# Reshaping a minibinder against PtsN

The target is the PTS IIA-like nitrogen-regulatory protein PtsN from Oceanospirillaceae.

Target sequence: MTLRIEDILTQERTLKAVPVTSKKKLLEQLASLVAENMATEHIGEASADDIYERLLGRERMGSTGIGEGIAIPHCRLLQCEQAMGVLLQLETPIDYDAIDGKPIDLVFALLVPEEATDEHLQILATLATNFSQESYRESLRNSPDSKHLYTRAIANA

Starting minibinder sequence: GLTEEERAYLRKIAIREPYIAFKDAGKTKEAISKSKEGSPEARRLKRILKALVKKLVALFRALEALQ

Backbone model:
């Protein structure tokens, strides 16, 4: 049983040209979006503050900026009933303390249930593998709108 | 137990290894997409990619255990 990006991402959780200007604001925006979406999609219910603190808790271990302008913020969340992804392309790249020192503009957030098994690690590895392809990053970065960003993100190579 | 300094050092190492595997996985997947489907070269590249993905999974697991 292997989850694919298309199993955890939706059009509503895929946004282009997001105008955040800092790592803190990015994590706050992710938390707000997740909180609203969880309620709307009946995936559970958590406050944006709780989600933010969980994402920040993971970042304290070391930046989730994995290089080439990519960040994969992620956490376990007790109120989350199923794995969910959020894809953002930022209007302007931001400093994220990424391992290669480059600012980030592509963000894939992953939230999983607290009691999830190690399946989320496979999802993280899949995300990293996809984003490590220059052609995949170029395809996403050249997307004209959120719809194309979503379609290209879930396309398999 | 590990001290906080030892934990911080291990976190840095665990992040570096995923970055190296990340770059190699990308090159490998690009090469697969340019190969003929079902060919011996495609199968070899897919084996390499699978090993890199397992390494990424193991590194993410190790990082999570240091929380």
């Amino acid at each position: 049983m292997t989850l694919r990006i298309e199993d955890i991402l939706t059009q509503e959780r895929t946004l282009k040209a997001v105008p955040v200007t800092s790592k803190k604001k990015l994590l706050e925006q992710l938390a707000s979006l997740v909180a609203e979406n969880m309620a709307t999609e009946h995936i559970g219910e958590a406050s944006a503050d709780d989600i933010y603190e969980r994402l920040l808790g993971r970042e304290r271990m070391g930046s989730t900026g994995i290089g080439e302008g990519i960040a994969i913020p992620h956490c376990r969340l007790l109120q989350c009933e199923q794995a969910m992804g959020v894809l953002l392309q930022l209007e302007t790249p931001i400093d994220y303390d990424a391992i290669d020192g480059k600012p980030i503009d592509l963000v894939f957030a992953l939230l999983v249930p607290e009691e999830a098994t190690d399946e989320h690690l496979q999802i993280l590895a899949t995300l990293a593998t996809n984003f490590s392809q220059e052609s995949y990053r170029e395809s996403l970065r050249n997307s004209p709108d959120s719809k194309h960003l979503y379609t290209r993100a879930i396309a398999n190579a | 137990g590990l001290t906080e300094e030892e934990r911080a050092y291990l976190r840095k190492i665990a992040i570096r290894e995923p970055y190296i595997a990340f770059k190699d996985a990308g090159k490998t997947k690009e090469a697969i997409s340019k190969s003929k489907e079902g060919s011996p070269e495609a199968r070899r590249l897919k084996r390499i990619l699978k090993a890199l993905v397992k390494k990424l999974v193991a590194l993410f697991r190790a990082l999570e255990a240091l929380q």

Nothing here has been assayed: the structures and all effects on binding are a model's predictions.

## Round 1: A25S

With A25S, predicted affinity stays about level with that of the starting design, our first reference. The change adds a hydroxyl to a small side chain in the binder's first helix. Neither version can be placed reliably on the target, so there are no contacts to interpret, and A25 stays.

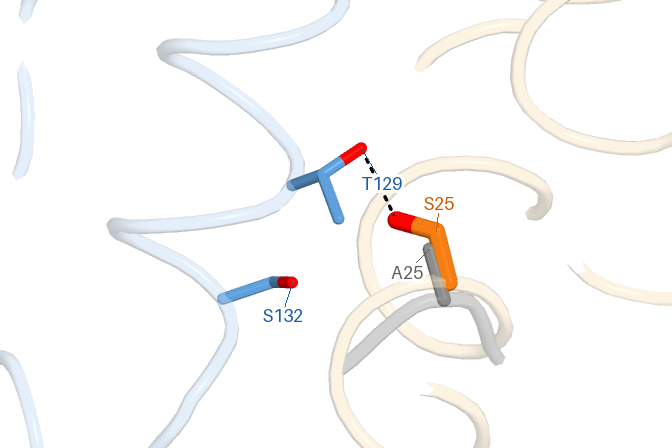
A25S near target T129 and S132, with the old side chain in gray, the new one in orange and target residues in blue. These views use one predicted model apiece and draw its polar contacts as dashes; the text follows the consensus of the predictions, so the two can differ.

## Round 2: G26M

G26M is predicted to make the binder less potent than the reference. Methionine generally suits a helix better than glycine, but it also adds considerable bulk to this spot on helix 1. The docking is uncertain both before and after, which leaves the loss unexplained. We keep G26.

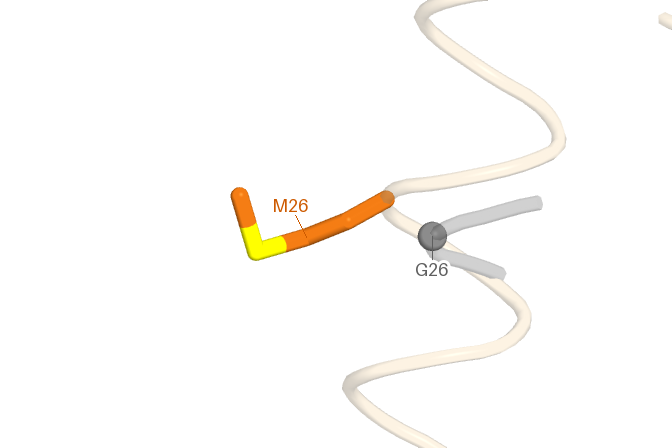
G26M, with the old binder laid onto the new pose and no target residue close enough to draw.

## Round 3: Q67V

Set against the reference, the Q67V variant is indistinguishable in computed binding. The binder's last residue, in the tail beyond helix 2, goes from a polar amide to a small branched hydrophobe. The binder still has no well-defined position on the target, and the change is dropped.

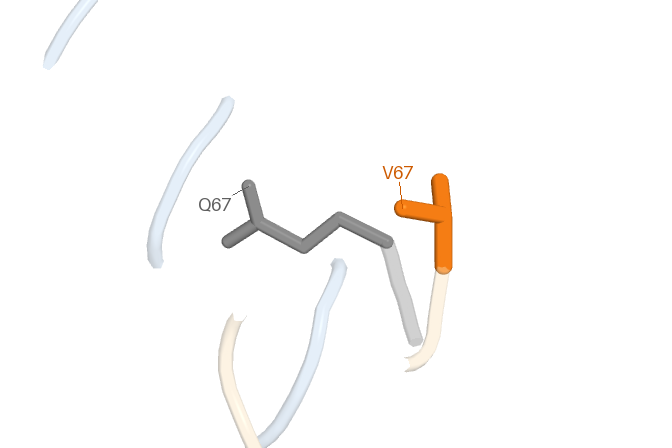
Q67V, with the old binder superposed on the new pose and no target residue within drawing range.

## Round 4: A25S/K29H

The predicted affinity of A25S/K29H rises far above that of the reference. A credible complex now emerges, with both changed residues of helix 1 at the interface. Binder S25 rests against target T129 and hydrogen-bonds to target S132, while binder H29 hydrogen-bonds to the backbone of target T129 and lies against target Q133.

Compact polar side chains plausibly suit this stretch, where a target helix ends and offers hydroxyl and amide groups. Still, A25S did little alone and K29H has not been tried by itself, so the gain belongs to the pair. This variant becomes the reference.

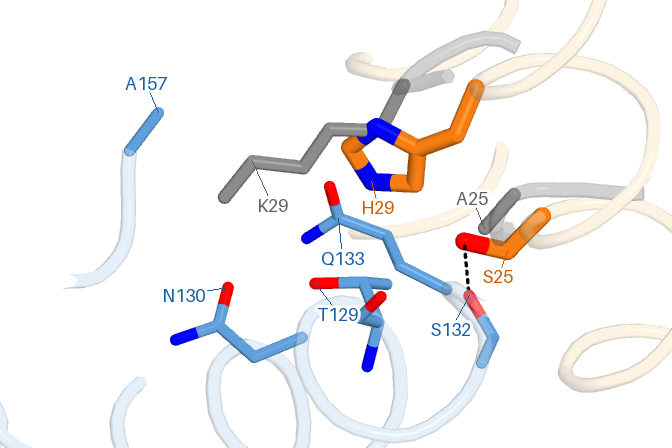
A25S/K29H beside target T129, N130, S132 and Q133.

## Round 5: L56F

The L56F form is expected to grip the target far less tightly. In the reference, L56 on binder helix 2 sits against target A125; with phenylalanine there, the binder no longer docks convincingly. An alanine lets a neighbouring helix come close, and the likely trouble is that a rigid ring does not fit the space that leucine fills. L56 stays.

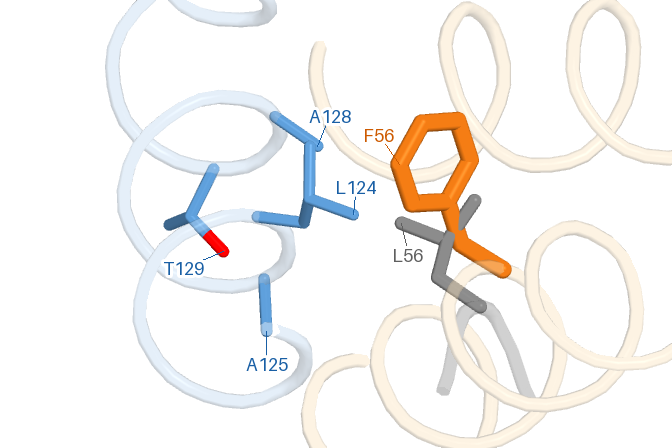
L56F facing target L124, A125, A128 and T129.

## Round 6: P18I

P18I appears beneficial to modelled binding. Binder P18 only grazes target I66, and isoleucine makes no persistent target contact, so direct packing hardly accounts for the gain. Proline lacks the amide hydrogen needed for a helical hydrogen bond, and replacing it may let helix 1 settle into a better shape.

The interface does shift elsewhere: binder R11 now meets target M61, while binder S25 loses its hydrogen bond to target S132 and binder L63 eases off target R58. P18I joins A25S/K29H in the reference.

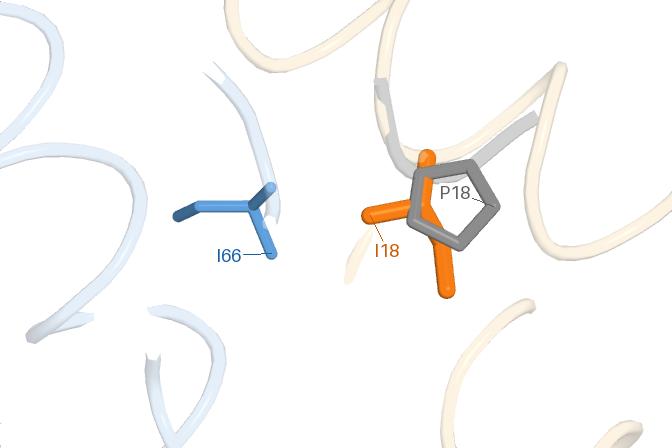
P18I next to target I66.

## Round 7: E64H

E64H gives roughly the same predicted affinity as the reference. On binder helix 2, E64 forms a salt bridge with target R76 and a hydrogen bond with target H120. Histidine gives these up and hydrogen-bonds to target H74 instead. The new bond may compensate, or the salt bridge may be worth little once the cost of shedding water is paid. We keep E64.

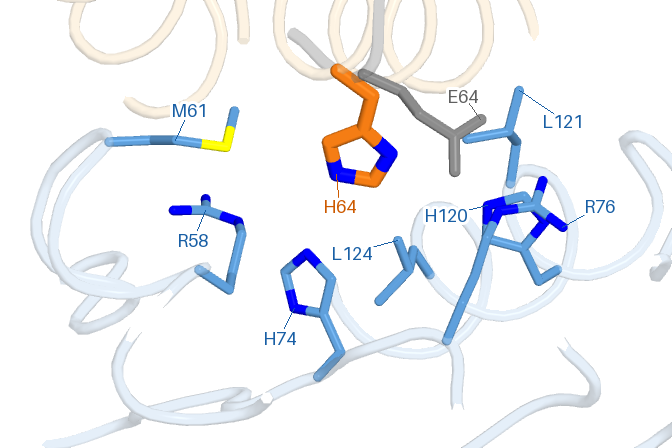
E64H among target residues including H74, R76 and H120.

## Round 8: R11M

R11M is predicted to leave the binder about as potent as the reference. Arginine and methionine at this helix 1 position both lean on target M61. That suggests the contact uses the hydrocarbon stem of the arginine, which methionine can mimic, and has little need of the charge. R11 remains.

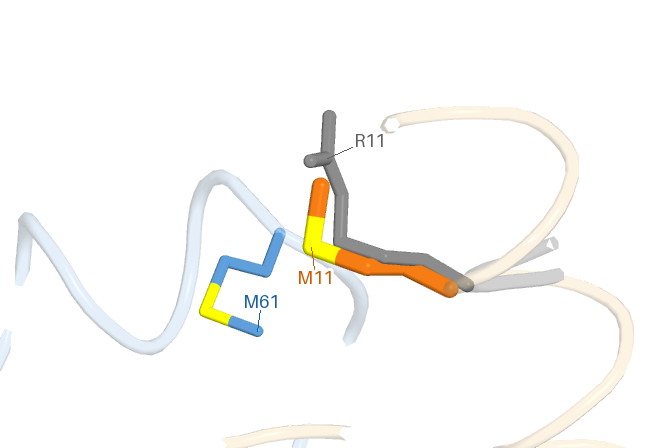
R11M alongside target M61.

## Round 9: F22E/Q67A

Compared with the reference, F22E/Q67A is far inferior in computed binding. F22, on binder helix 1, nestles between the target loop at I66, G67 and E68 and the target helix at A128, F131 and S132. Glutamate keeps the packing with I66 and A128 and makes a backbone hydrogen bond with S132, but loses the rest, and binder Y19 comes away from target G67. At the binder's tail, alanine touches target M61 as Q67 did.

The likelier culprit is F22E, which puts a charge in a largely nonpolar site near acidic target E68, although this round does not separate the changes. Neither is kept.

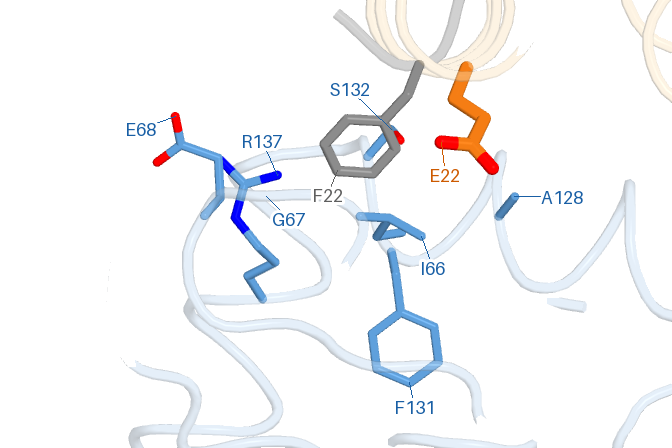
F22E surrounded by target I66, G67, E68, A128, F131 and S132.

## Round 10: V57I

The modelled affinity of V57I probably stays level with the reference. V57 on binder helix 2 contacts target L121 and Q122, and the longer isoleucine also reaches target A125. Binder F60 loses its own contact with A125, however, so the packing seems merely to be redistributed. V57 stays.

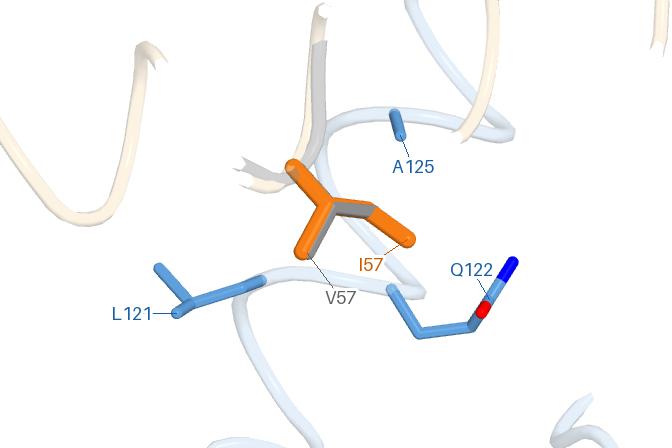
V57I against target L121, Q122 and A125.

## Round 11: F22H/G26V

The F22H/G26V form is predicted to hold the target far less tightly. Binder H22 hydrogen-bonds to the backbone of target A128 and touches target S132, but lacks the phenylalanine's contacts with target I66, G67, E68 and F131. One turn along helix 1, V26 lies against target S132 where G26 made a backbone hydrogen bond. Binder Y19 again leaves target G67.

New contacts, from binder H29 to target S132 and binder F60 to target I72, do not make up the difference. A smaller, more polar ring may fill the site poorly, valine may hold the helices apart, or both. The reference is unchanged.

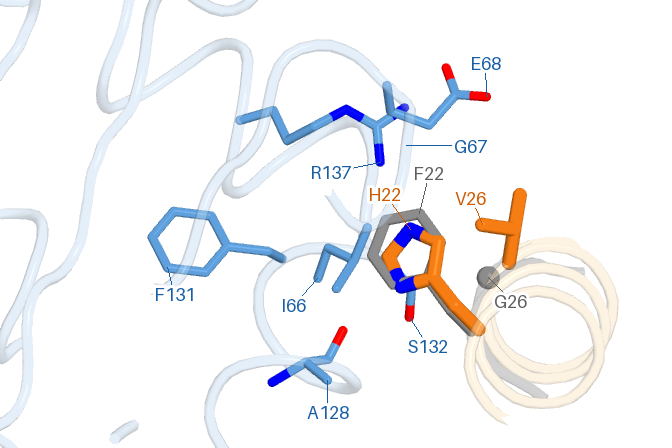
F22H/G26V with target I66, G67, E68, A128, F131 and S132.

## Round 12: S25E/R61F

S25E/R61F appears strongly detrimental to predicted binding. On binder helix 1, E25 keeps the serine's contact with target T129 and adds a hydrogen bond to it. On helix 2, F61 still touches target L121, but sets a nonpolar ring against target D118 where R61 made a salt bridge. The losses spread: binder G26 gives up its hydrogen bond to target S132, and binder L56 and V57 part from target A125 and L121, respectively.

Depriving the aspartate of its partner is a plausible cause, but the new charge at position 25 could also contribute. Both changes are dropped.

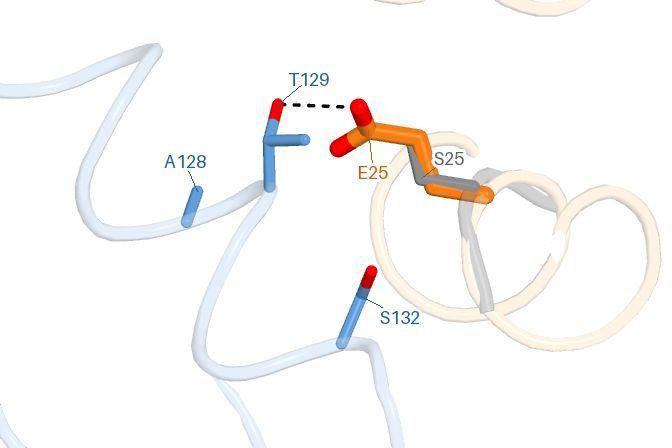
S25E near target A128, T129 and S132.

## Round 13: H29Y

H29Y brings no appreciable shift in predicted affinity. In the current reference, binder H29 rests on target Q133, and tyrosine keeps that contact while extending to target T129. Laying a larger ring over this polar surface apparently earns little, so H29 stays.

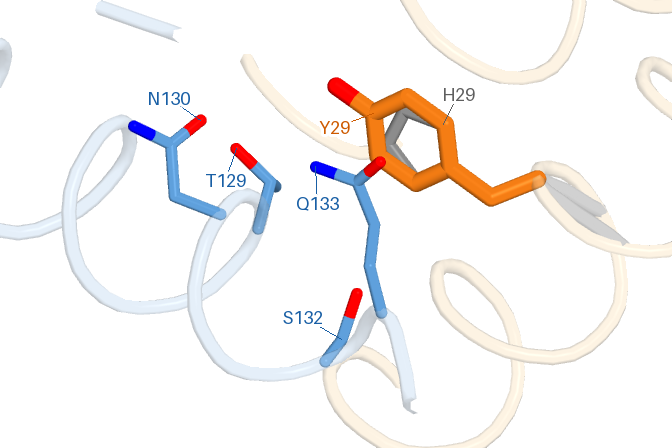
H29Y beside target T129, N130, S132 and Q133.

## Round 14: S25Y

S25Y is expected to leave the binder's potency about equal to that of the reference. Binder S25 touches target T129; tyrosine covers target S132 as well, and binder H29 picks up a hydrogen bond to target Q133. There seems to be room for a large neutral side chain here, but no reward for supplying one. We keep the serine.

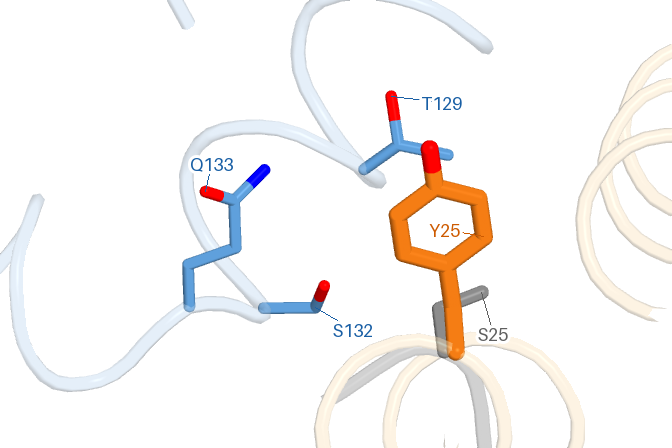
S25Y with target T129, S132 and Q133.

## Round 15: Y9F/H29V

Set beside the reference, Y9F/H29V is indistinguishable in modelled binding. Position 9, early in binder helix 1, has no lasting contact with the target, with or without its hydroxyl. Binder V29 meets target Q133 as histidine does, which suggests that this contact needs neither a ring nor a polar group. Neither change is carried forward.

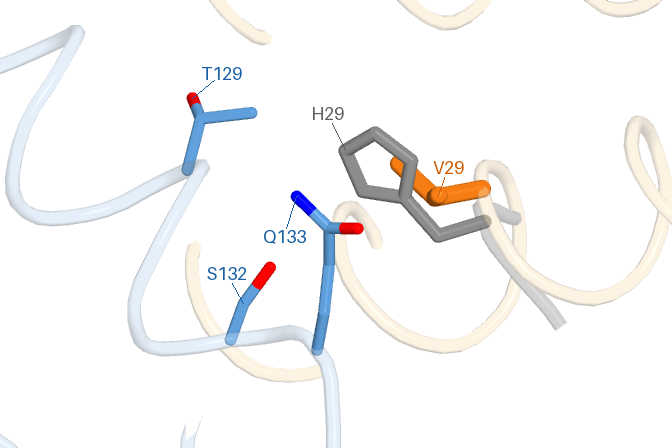
H29V near target T129, S132 and Q133.

## Round 16: L63F

The computed affinity of L63F probably remains on a par with the reference. Near the end of binder helix 2, L63 only brushes target R58 and M61, whereas phenylalanine settles against both. Arginine and methionine are usually good neighbours for an aromatic ring, so the contacts do not explain the lack of gain. L63 remains.

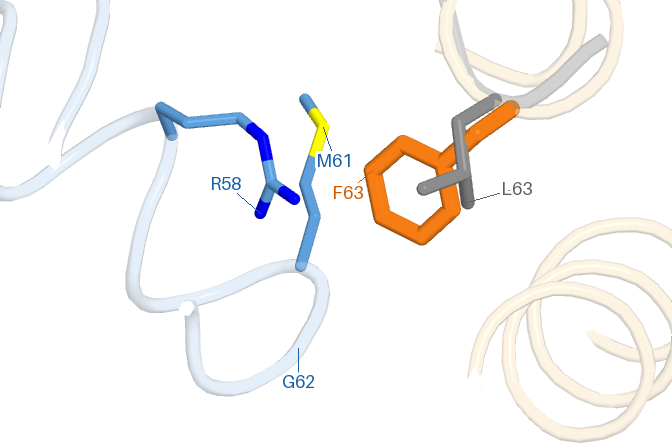
L63F facing target R58, M61 and G62.

## Round 17: H29K

The H29K form, which restores the starting lysine, is predicted to grip the target about as tightly as the reference. Binder K29 keeps the contact with target Q133 and hydrogen-bonds to target N130. Binder E30 now touches target Q133 and hydrogen-bonds to the backbone of target E134, and binder I18 reaches target I66.

This qualifies round 4. Histidine was part of the pair that first gave a defined complex, yet with S25 and I18 in place it is dispensable, perhaps because the proline-free helix seats itself more readily. With nothing gained, the reference keeps H29.

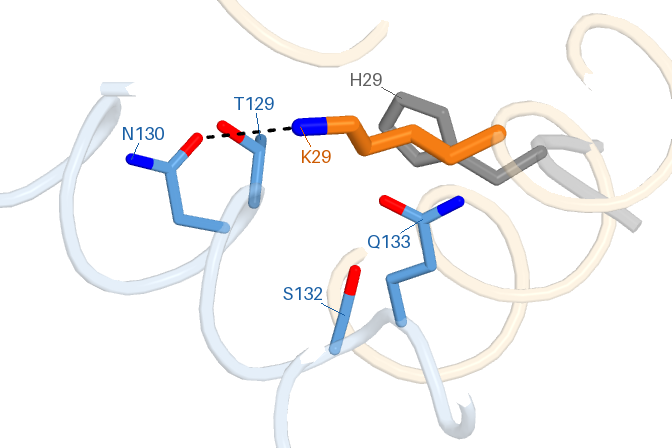
H29K alongside target T129, N130, S132 and Q133.

## Round 18: S25M

S25M appears inconsequential for predicted binding. Methionine lies against target T129 as serine does, while binder G26 loses its backbone hydrogen bond to target S132 and binder F60 slips off target A125. Neither interaction therefore looks essential, and position 25 again accepts a larger uncharged residue. The reference stands.

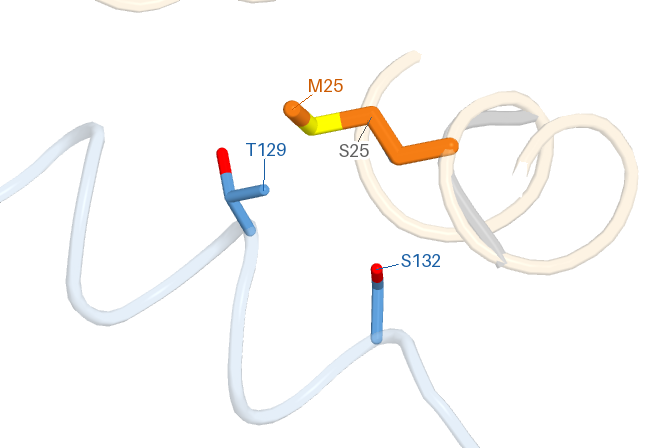
S25M next to target T129 and S132.

## The final design and what PtsN wants

The best design overall is A25S/K29H with P18I added. It is predicted to bind far better than the start, through a well-defined interface.

Final sequence: GLTEEERAYLRKIAIREIYIAFKDSGKTHEAISKSKEGSPEARRLKRILKALVKKLVALFRALEALQ

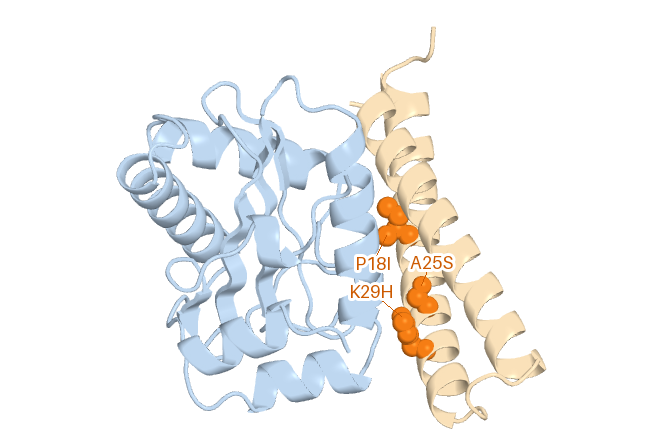
The whole final complex, with the target in pale blue, the binder in pale orange and the side chains of P18I/A25S/K29H as orange spheres.

The predictions favor two helices presenting a nonpolar centre with polar residues around it. On binder helix 1, the broadest contact comes from F22, lodged between the target's I66–E68 loop and its helix at A128, F131 and S132. Beside it, binder Y19 lies on target G67, I99 and D100, and binder K23 pairs with target E68. Binder R11 and I15 cover target M61 and G62, and binder G26 comes close to target S132. Isoleucine is favored over proline at binder position 18, probably for the sake of the helix.

On helix 2, the favored design lays hydrophobic L56, V57 and F60 across target L121, Q122, L124 and A125. Binder R61 and E64 form salt bridges with target D118 and R76, respectively, though histidine serves equally at 64.

Once this arrangement is established, several binder positions are permissive: 25 takes serine, tyrosine or methionine, and 29 takes histidine, tyrosine, valine or lysine. Methionine at 11 and extra bulk at 57 or 63 are tolerated without predicted benefit.

The clearest thing to avoid is phenylalanine at binder position 56. The predictions also favor keeping phenylalanine at 22, arginine at 61 and an uncharged residue at 25, although that evidence comes from paired changes. Finally, they favor glycine at 26, where both variants that added a side chain fared worse, one alone in the starting design and one alongside F22H.